Mutating a minibinder against the Mrr restriction system protein

A glycine-rich loop gives a binder few side chains to grip, so much of the recognition has to come from its backbone. The site on the Mrr restriction system protein from Methanobrevibacter posed this problem, with a hydrophobic patch and charges of both signs close by. Structures and outcomes alike were computed, and none was confirmed by experiment.

Target sequence: MVSDIIDYPSDNFFKLIIDLLVSMGYGGGRKQTQSNLKIMDNKTIFVEGIINEDILGLRKIYLKAIQSKDNISQDEIQDFMKKLNTCNAENGILITTSDFEINEFTKNNNIRLINGSELINLISEYGT

Starting minibinder, 81 residues: MSKVERGARRYLRYIIRLVKRAMKSAGVSDSEFEEEKRYLKGVYKRALREGKIKTLKQLRNLRKFFDRFLRRLRKELKKQQ

Predicted structure:
Amino acid sequence: MVSDIIDYPSDNFFKLIIDLLVSMGYGGGRKQTQSNLKIMDNKTIFVEGIINEDILGLRKIYLKAIQSKDNISQDEIQDFMKKLNTCNAENGILITTSDFEINEFTKNNNIRLINGSELINLISEYGT
Amino acid sequence: MSKVERGARRYLRYIIRLVKRAMKSAGVSDSEFEEEKRYLKGVYKRALREGKIKTLKQLRNLRKFFDRFLRRLRKELKKQQ
């Protein structure tokens, strides 16, 4: 059974996010992806940064992955979108180990929301 | 599997082989090679999932991406020497 990612040590969570992104073909490789991401502890543990969509570095993705038992509020989603709109990135990926308090994805085609269930499915699909 | 998809998979195997040789010649660990292999497979899987390997033009674009990756990798390996 896949272990409960919510309870991972923060370094293991950081490694999991990097491994997943690399396995999905993001960031231009492990070293570039790792150098562009930081693990943070500000109210909750999260990984954040701007990674390359491809190895040319022409397109960027704003990535935030939150390790929390609490669902992500609408306000937190709006804050993510605000940061996406002000940073130099075309697309956003917001990941949580739990769920999102709203039941709807936004109609913003620039954002992919990944809850804990989908995160587990992706880890299984990409063999991380 | 379509003819284009088979071509893409064949080129992926070819690029992985060249990456392995380049990294081995530079004295890079098997572990680091496996990470690059995982990334390259991920690029292929994502392209397939997004419908980006259906035409000959798309196949050419994917091949160019892999060629540029190999060029970048070789440059990085020289910096380590």
């Amino acid at each position: 059974m896949v272990s409960d990612i919510i309870d991972y040590p923060s370094d293991n969570f950081f490694k999991l996010i990097i491994d997943l992104l690399v396995s999905m073909g993001y960031g231009g490789g492990r070293k570039q992806t790792q150098s562009n991401l930081k693990i943070m502890d500000n109210k909750t543990i999260f990984v954040e940064g701007i990674i390359n969509e491809d190895i040319l570095g022409l397109r960027k993705i704003y990535l935030k992955a939150i390790q929390s038992k609490d669902n992500i509020s609408q306000d937190e989603i709006q804050d993510f979108m605000k940061k996406l709109n002000t940073c130099n990135a075309e697309n956003g990926i917001l990941i949580t180990t739990s769920d999102f308090e709203i039941n709807e994805f936004t109609k913003n085609n620039n954002i992919r929301l990944i809850n804990g269930s989908e995160l587990i499915n992706l880890i299984s699909e990409y063999g991380t | 599997m379509s003819k284009v998809e088979r071509g893409a998979r064949r080129y992926l195997r070819y690029i992985i082989r060249l990456v392995k040789r380049a990294m081995k010649s530079a004295g890079v660990s098997d572990s680091e090679f496996e990470e690059e292999k995982r990334y390259l497979k991920g690029v292929y899987k994502r392209a397939l999932r997004e419908g980006k390997i259906k035409t000959l033009k798309q196949l050419r674009n994917l091949r160019k991406f892999f060629d540029r990756f190999l060029r970048r990798l070789r440059k990085e390996l020289k910096k380590q020497q």

The binder's second helix lay along the target's Gly25 to Gly29 loop, reaching target Arg30 at one end and Glu125 and Tyr126 at the other. Its third helix covered target Asp54, Ile55 and Leu56. Every mutation was made in the binder, and each variant was built on and compared with the running best, initially the starting design.

1. V43A with R46V ranked worse. In the second helix, Val43 had rested on target Gly25, while Arg46 had lain against target Tyr26 and hydrogen-bonded to the backbone of Gly25 and Glu53. The variant could not be placed reliably, perhaps because alanine offered less surface and valine had no side-chain donor. The starting design stayed.

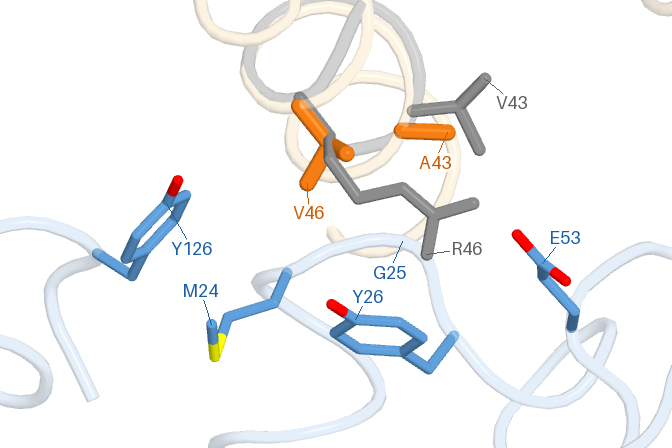
R46V and V43A laid onto the earlier pose near target Gly25, Tyr26 and Glu53, with old side chains gray, new ones orange and target residues blue. In every panel, a dashed line is a polar contact in that particular model; the text counts only contacts that most of the models share.

2. Y39R, K45R and R49K together were strongly favored by the calculation. Binder Arg39 gave up tyrosine's cover of the target's glycines, kept Val22 and hydrogen-bonded to the Gly27 backbone. Binder Arg45 stayed against target Tyr126 and added a hydrogen bond to the Glu125 backbone, while Lys49 retained the Glu125 salt bridge but lost the bond to Tyr126. The new backbone bonds may have helped, though no mutation could be credited alone. This became the running best.

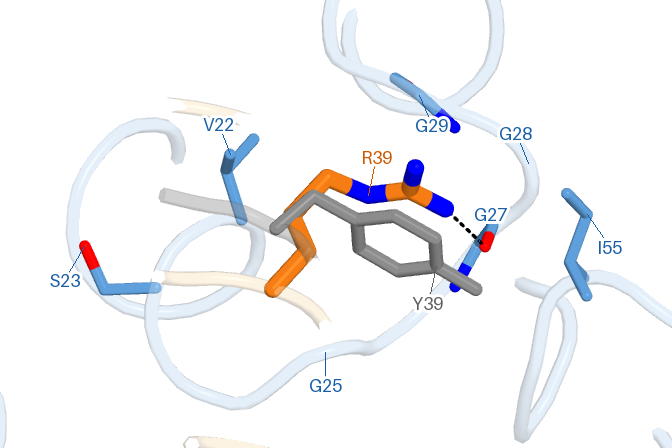
Y39R beside target Val22 and Gly27 to Gly29.

3. With F65Y and F69Y, predicted binding was much weaker. These third-helix phenylalanines had both touched target Ile55, with Phe65 also meeting Asp54 and Leu56. No dependable complex emerged, and the pair was dropped. A hydroxyl can be costly to bury against hydrophobic side chains, but either ring could have been responsible.

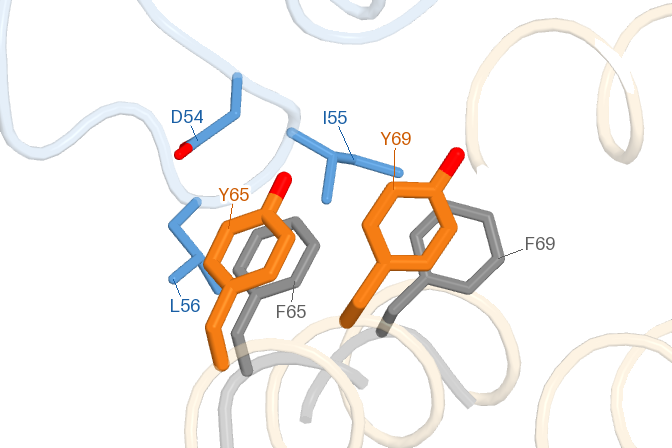
F65Y and F69Y by target Asp54, Ile55 and Leu56.

4. The calculation disfavored R39Y with Q80E. Binder Tyr39 covered the target's glycines again and hydrogen-bonded to the Gly28 backbone in place of Gly27. Glu80, at a previously unengaged third-helix position, formed a salt bridge with target Lys31. Elsewhere, binder Glu35 left target Val22 and binder Phe65 left Leu56. These mixed changes did not clearly explain the decline, and neither mutation was kept.

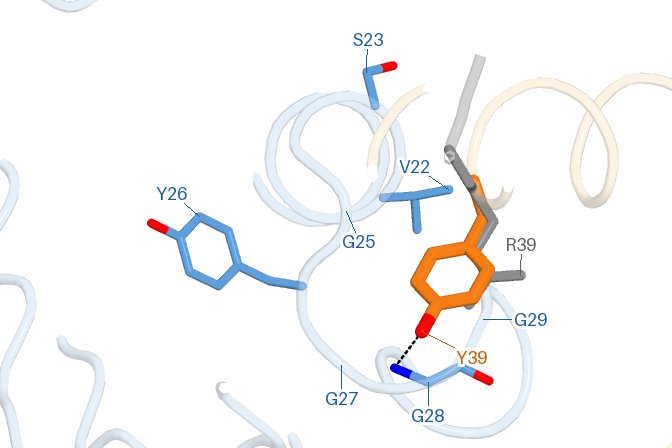
R39Y along the target's Gly25 to Gly29 loop.

5. E35K with R39Y ranked far worse. Binder Glu35, in the second helix, had formed a salt bridge with target Arg30, and Arg39 had bonded to the target's Gly27 backbone. The variant's placement was uncertain, and it was discarded. Lysine would have set one positive charge against another, a plausible penalty on top of any effect of the tyrosine.

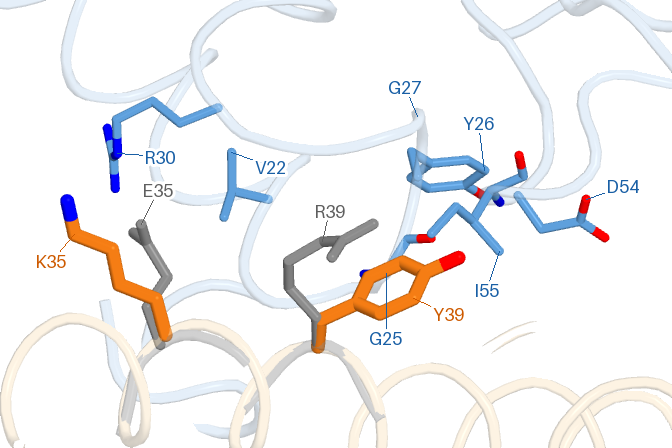
R39Y and E35K laid onto the earlier pose near target Val22, Gly27 and Arg30.

6. R39Y and R45K were expected to reduce affinity sharply. They removed the arginines that had bonded to the target backbone at Gly27 and Glu125, and left no trustworthy pose. Variant 4 had held a pose with Tyr39 while retaining Arg45, which suggested that arginine mattered at 45, although that variant also carried Q80E. The running best was unchanged.

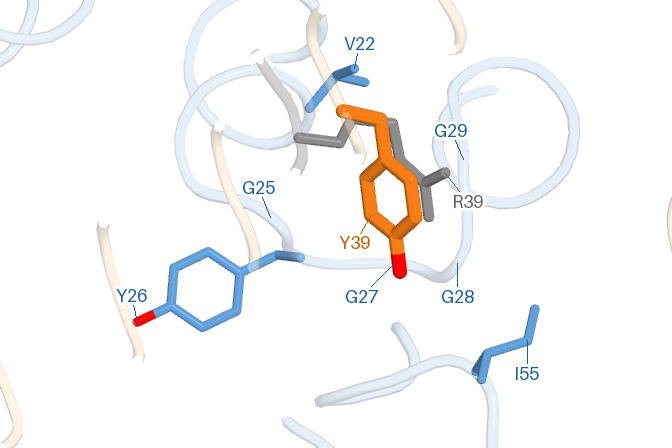
R39Y near target Val22 and Gly25 to Gly29.

7. For E35Q, R39D and F65Y, predicted binding was far weaker. Glutamine could not sustain a salt bridge with target Arg30, aspartate could not donate arginine's hydrogen bond to target Gly27, and tyrosine brought a hydroxyl toward target Ile55 and Leu56. Without a reliable complex, these possible costs could not be separated, and all were set aside.

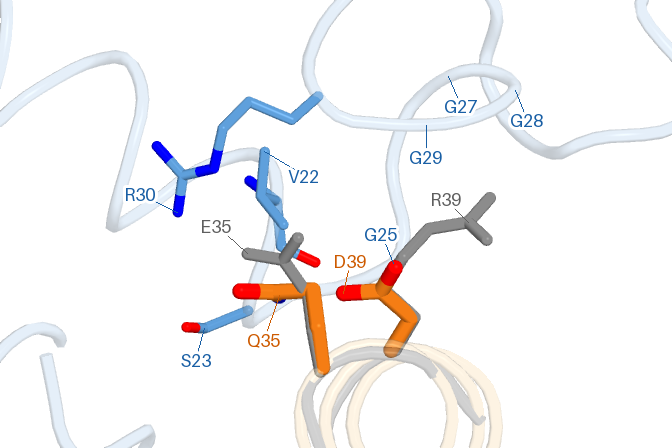
R39D and E35Q laid onto the earlier pose by target Val22, Gly27 and Arg30.

8. R38I with R68N was strongly disfavored by the calculation. Second-helix Arg38 had only grazed target Ser23, and third-helix Arg68 had leaned on target Leu56. The variant had no well-defined pose and was dropped. Such modest contacts did not explain so large a decline, though both replacements were shorter and generally form helices less readily than arginine.

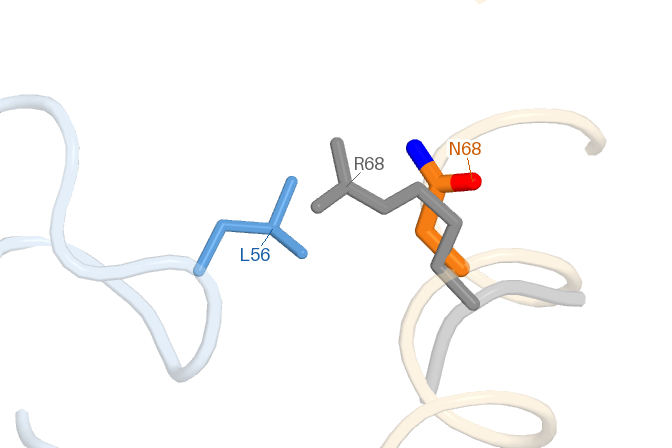
R68N next to target Leu56.

9. Combining E35D and F69L ranked much worse. Binder Glu35 had touched target Val22 and paired with Arg30, while binder Phe69 had sat against target Ile55. Aspartate preserved the charge with less reach, and leucine preserved hydrophobicity without a ring. Conservative as both looked, the complex could no longer be modelled with confidence, and the running best stood.

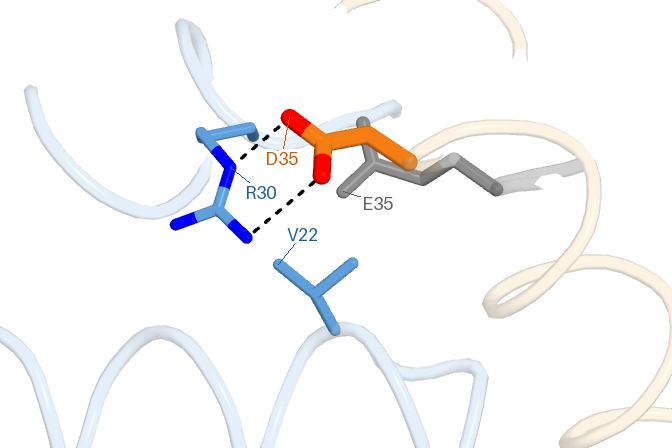
E35D near target Val22 and Arg30.

10. E35Q with R38W was expected to reduce affinity greatly. The pair neutralized the binder's partner for target Arg30 and put a bulky ring where arginine had merely brushed target Ser23. No convincing placement was found, and it went no further. As in variants 5 and 7, losing the acid at 35 was a possible cause, but never an isolated one.

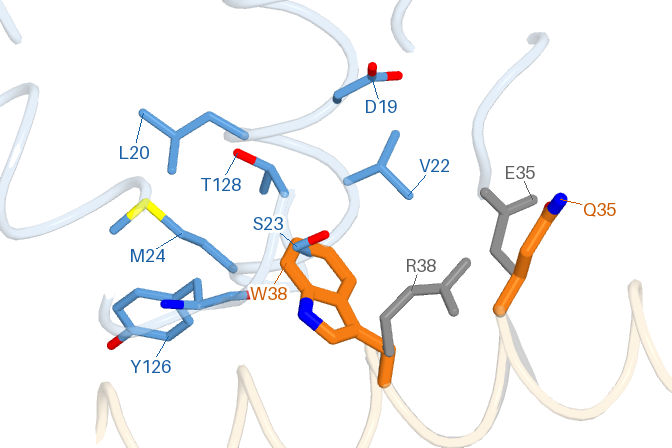
R38W and E35Q laid onto the earlier pose near target Asp19, Val22 and Ser23.

11. E35D with R39Y was favored by the calculation. The pose shifted, and binder Asp35 kept the salt bridge with target Arg30 while releasing Val22. Binder Tyr39 traded arginine's contacts for cover of target Gly25, Tyr26, Gly28 and Gly29, and binder Arg72 now hydrogen-bonded to target Gln32 and the Gly28 backbone. Each mutation had appeared in poorer variants, so their value seemed to depend on context: the shorter acid may have let the flat ring settle onto the glycines. This became the running best.

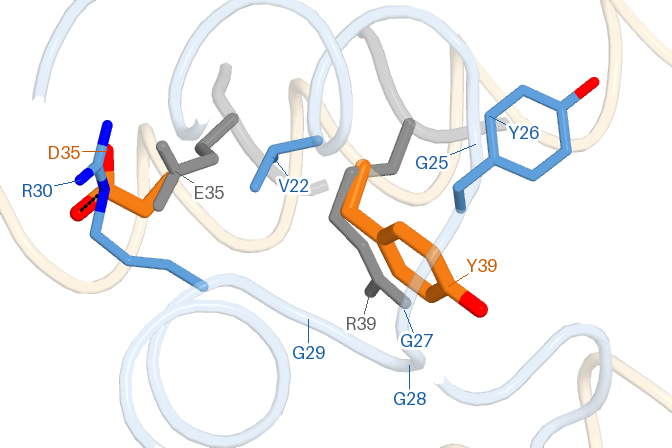
R39Y and E35D with the target's Gly25 to Gly29 loop and Arg30.

12. With Y39H, K49A and F69L, predicted binding was much weaker. Binder His39 hydrogen-bonded to the target's Tyr26 backbone and touched Val22, but no longer covered Gly28. Ala49 gave up the salt bridge with target Glu125, while Leu69 reached target Ile55. The new contacts apparently did not repay the lost charge pair and ring coverage, and the set was discarded.

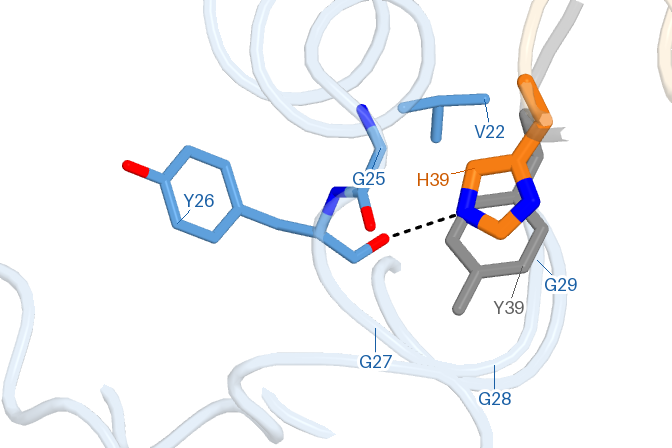
Y39H against target Val22 and Gly25 to Gly29.

13. K49R, E50F and F69M ranked worse. Binder Arg49 only skimmed target Glu125 and Tyr126, where lysine had formed a salt bridge. Phe50 found target Leu56, but Met69 made no lasting contact, and binder Arg72 exchanged its bond to target Gly28 for a salt bridge with Glu53. Arginine at 49 had paired with Glu125 in the starting design, so its loose fit here probably reflected its surroundings. Nothing was carried forward.

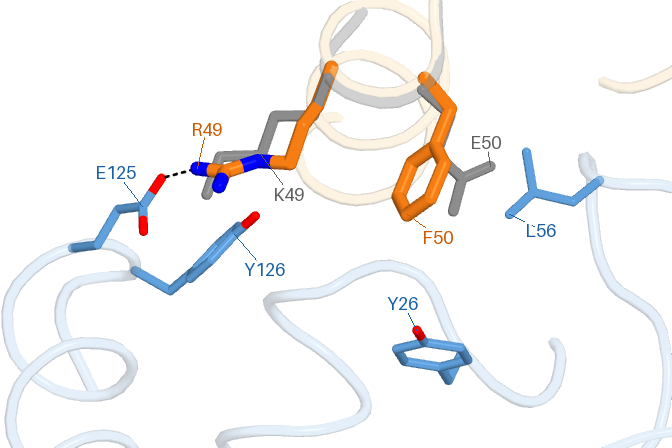
K49R and E50F near target Tyr26, Leu56, Glu125 and Tyr126.

14. D35E with R72W was expected to reduce affinity markedly. Glutamate retained the charge facing target Arg30, but tryptophan replaced the third-helix arginine that had hydrogen-bonded to target Gln32 and the Gly28 backbone. A rigid indole seemed unlikely to reproduce that arrangement. The binding pose was unresolved, and the pair was dropped.

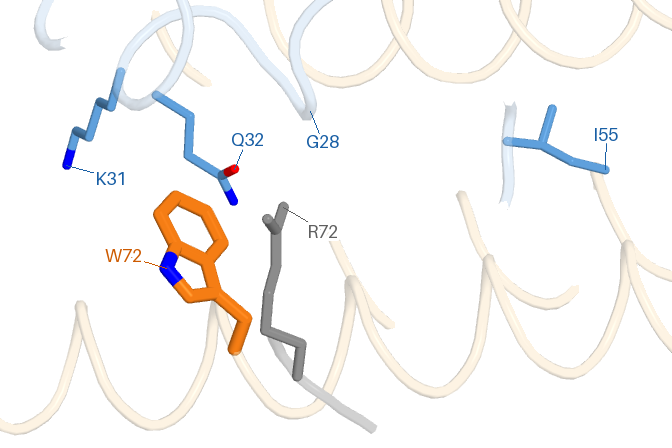
R72W by target Gly28, Lys31, Gln32 and Ile55.

15. K3R with D35E was disfavored by the calculation. Binder position 3, in the first helix, had no stable target contact with either side chain, making D35E the likelier cause. Glu35 still paired with target Arg30 but also came near the like-charged target Asp19, which suggested why aspartate suited this Tyr39 background. The milder decline also pointed to R72W as an added cost in variant 14. Asp35 stayed.

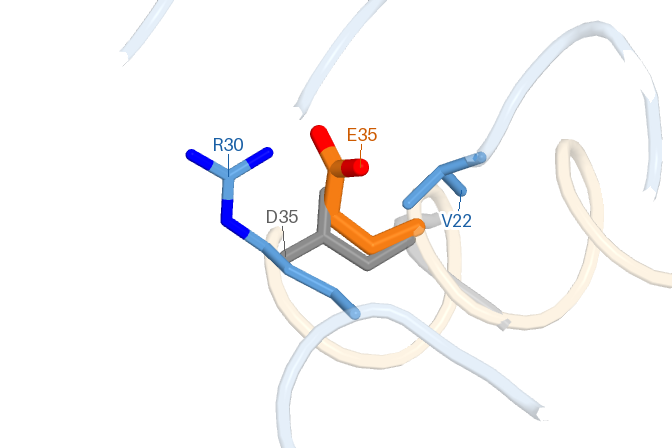
D35E near target Val22 and Arg30.

16. With K37R and F69Y, predicted binding was stronger. Binder Tyr69 rested on target Ile55, whereas phenylalanine had only brushed Gly28. Second-helix Arg37, like the lysine before it, stayed clear of the target, but its neighbor Glu36 gained a hydrogen bond to the target's Arg30 backbone. Either mutation might have helped. The result also cast suspicion on F65Y in variant 3, although the background had changed. This became the running best.

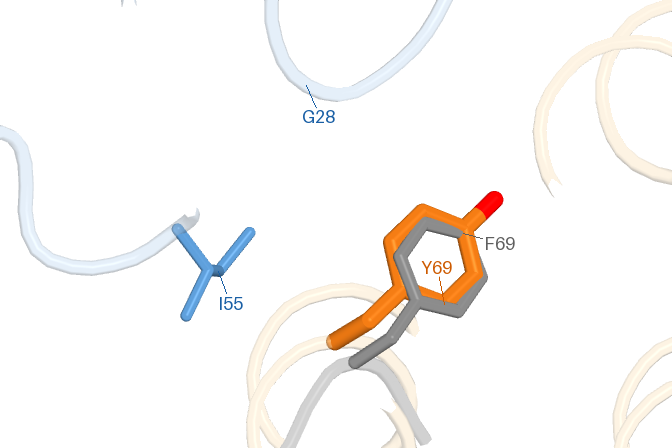
F69Y beside target Gly28 and Ile55.

17. R46V with K49W ranked far worse. Binder Arg46 had bonded to the backbone of target Gly25 and Glu53 and paired with Glu53's carboxylate. Binder Lys49 had engaged target Glu125 and Tyr126. Uncharged replacements could form neither salt bridge, a likely reason that no credible pose remained. Both were rejected.

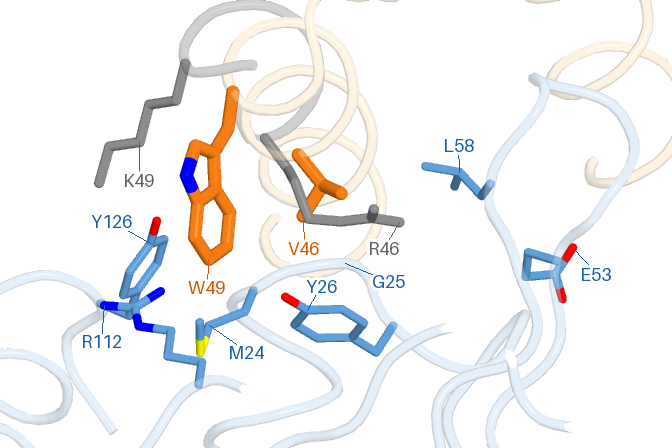
R46V and K49W among target Gly25, Tyr26, Glu53 and Tyr126.

18. V43I, R45M and Y69K were expected to reduce affinity. Binder Ile43 touched target Gly25 as valine had. Met45 stayed against target Tyr126 but lost the Glu125 salt bridge, and Lys69 left target Ile55, just grazing Gly28. The backbone bonds from binder Glu36 and Arg72 also disappeared. These losses plausibly added up, and the running best was retained.

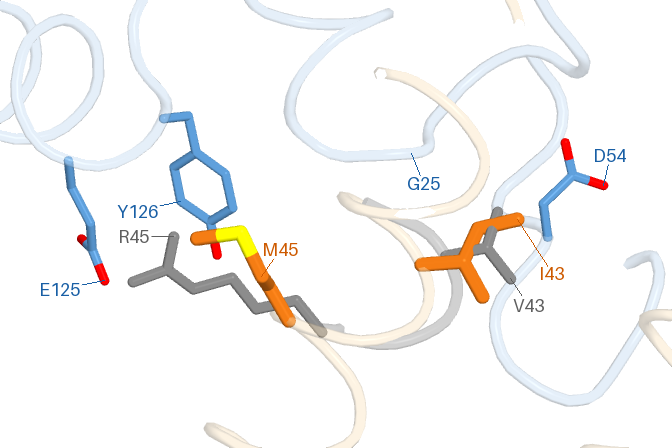
R45M and V43I near target Gly25, Glu125 and Tyr126.

19. The calculation strongly disfavored R46H with Y69D. Histidine, shorter and mostly neutral, was unlikely to replace arginine's bonds to target Gly25 and Glu53. Aspartate put a charge where the ring had met hydrophobic target Ile55. The binder could not be positioned with any certainty, and neither mutation was kept.

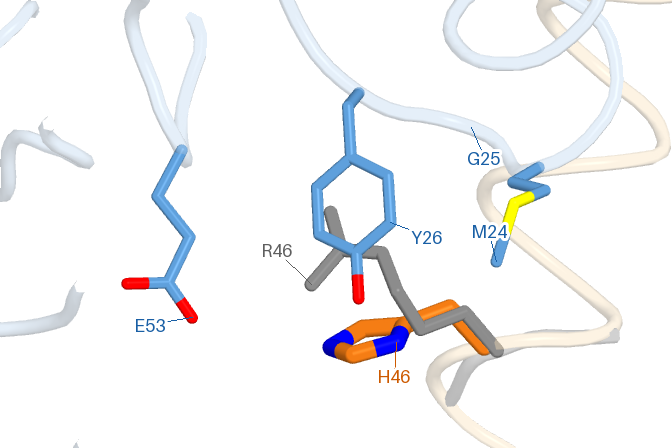
R46H laid onto the earlier pose by target Met24, Gly25, Tyr26 and Glu53.

Variant 16 was the best overall. It ranked far better than the starting design, had a confidently predicted interface, and differed from the start by E35D, K37R, K45R, R49K and F69Y.

Final sequence: MSKVERGARRYLRYIIRLVKRAMKSAGVSDSEFEDERRYLKGVYRRALKEGKIKTLKQLRNLRKFFDRYLRRLRKELKKQQ

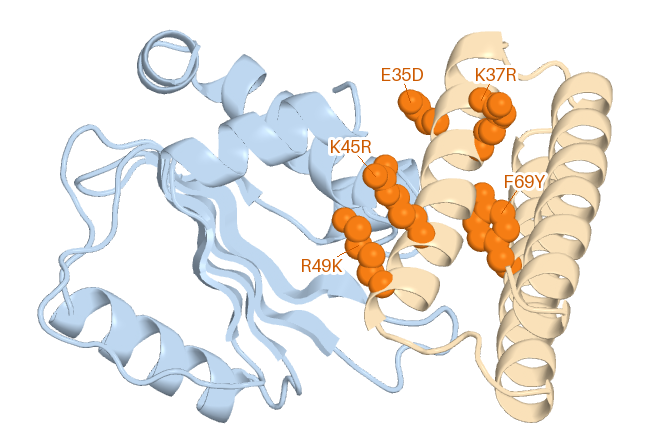
The final complex, with the target pale blue, the binder pale orange and side chains that differ from the start as orange spheres.

The predictions favored a binder that covered the glycine loop and hydrogen-bonded to its exposed backbone, though grouped mutations left individual contributions uncertain. Binder Tyr39 and Val43 supplied the cover, and the long donors Arg46 and Arg72 reached target Gly25 and Gly28. Arginine also served at 39 alongside Glu35, but tyrosine with Asp35 ranked better.

Around the loop, the calculation favored complementary charges: an acid at binder position 35 for target Arg30, Arg46 for target Glu53, and Arg45 and Lys49 for target Glu125, with both also touching Tyr126. At the target's Ile55 and Leu56 patch, it favored binder Phe65, an aromatic ring at 69 and the long side chain of Arg68.

The changes to avoid, as far as these predictions showed, were removing the acid at 35, replacing Arg46 or Arg72, stripping the positive charge from 45 or 49, adding a hydroxyl at 65, and placing a charged or non-aromatic side chain at 69.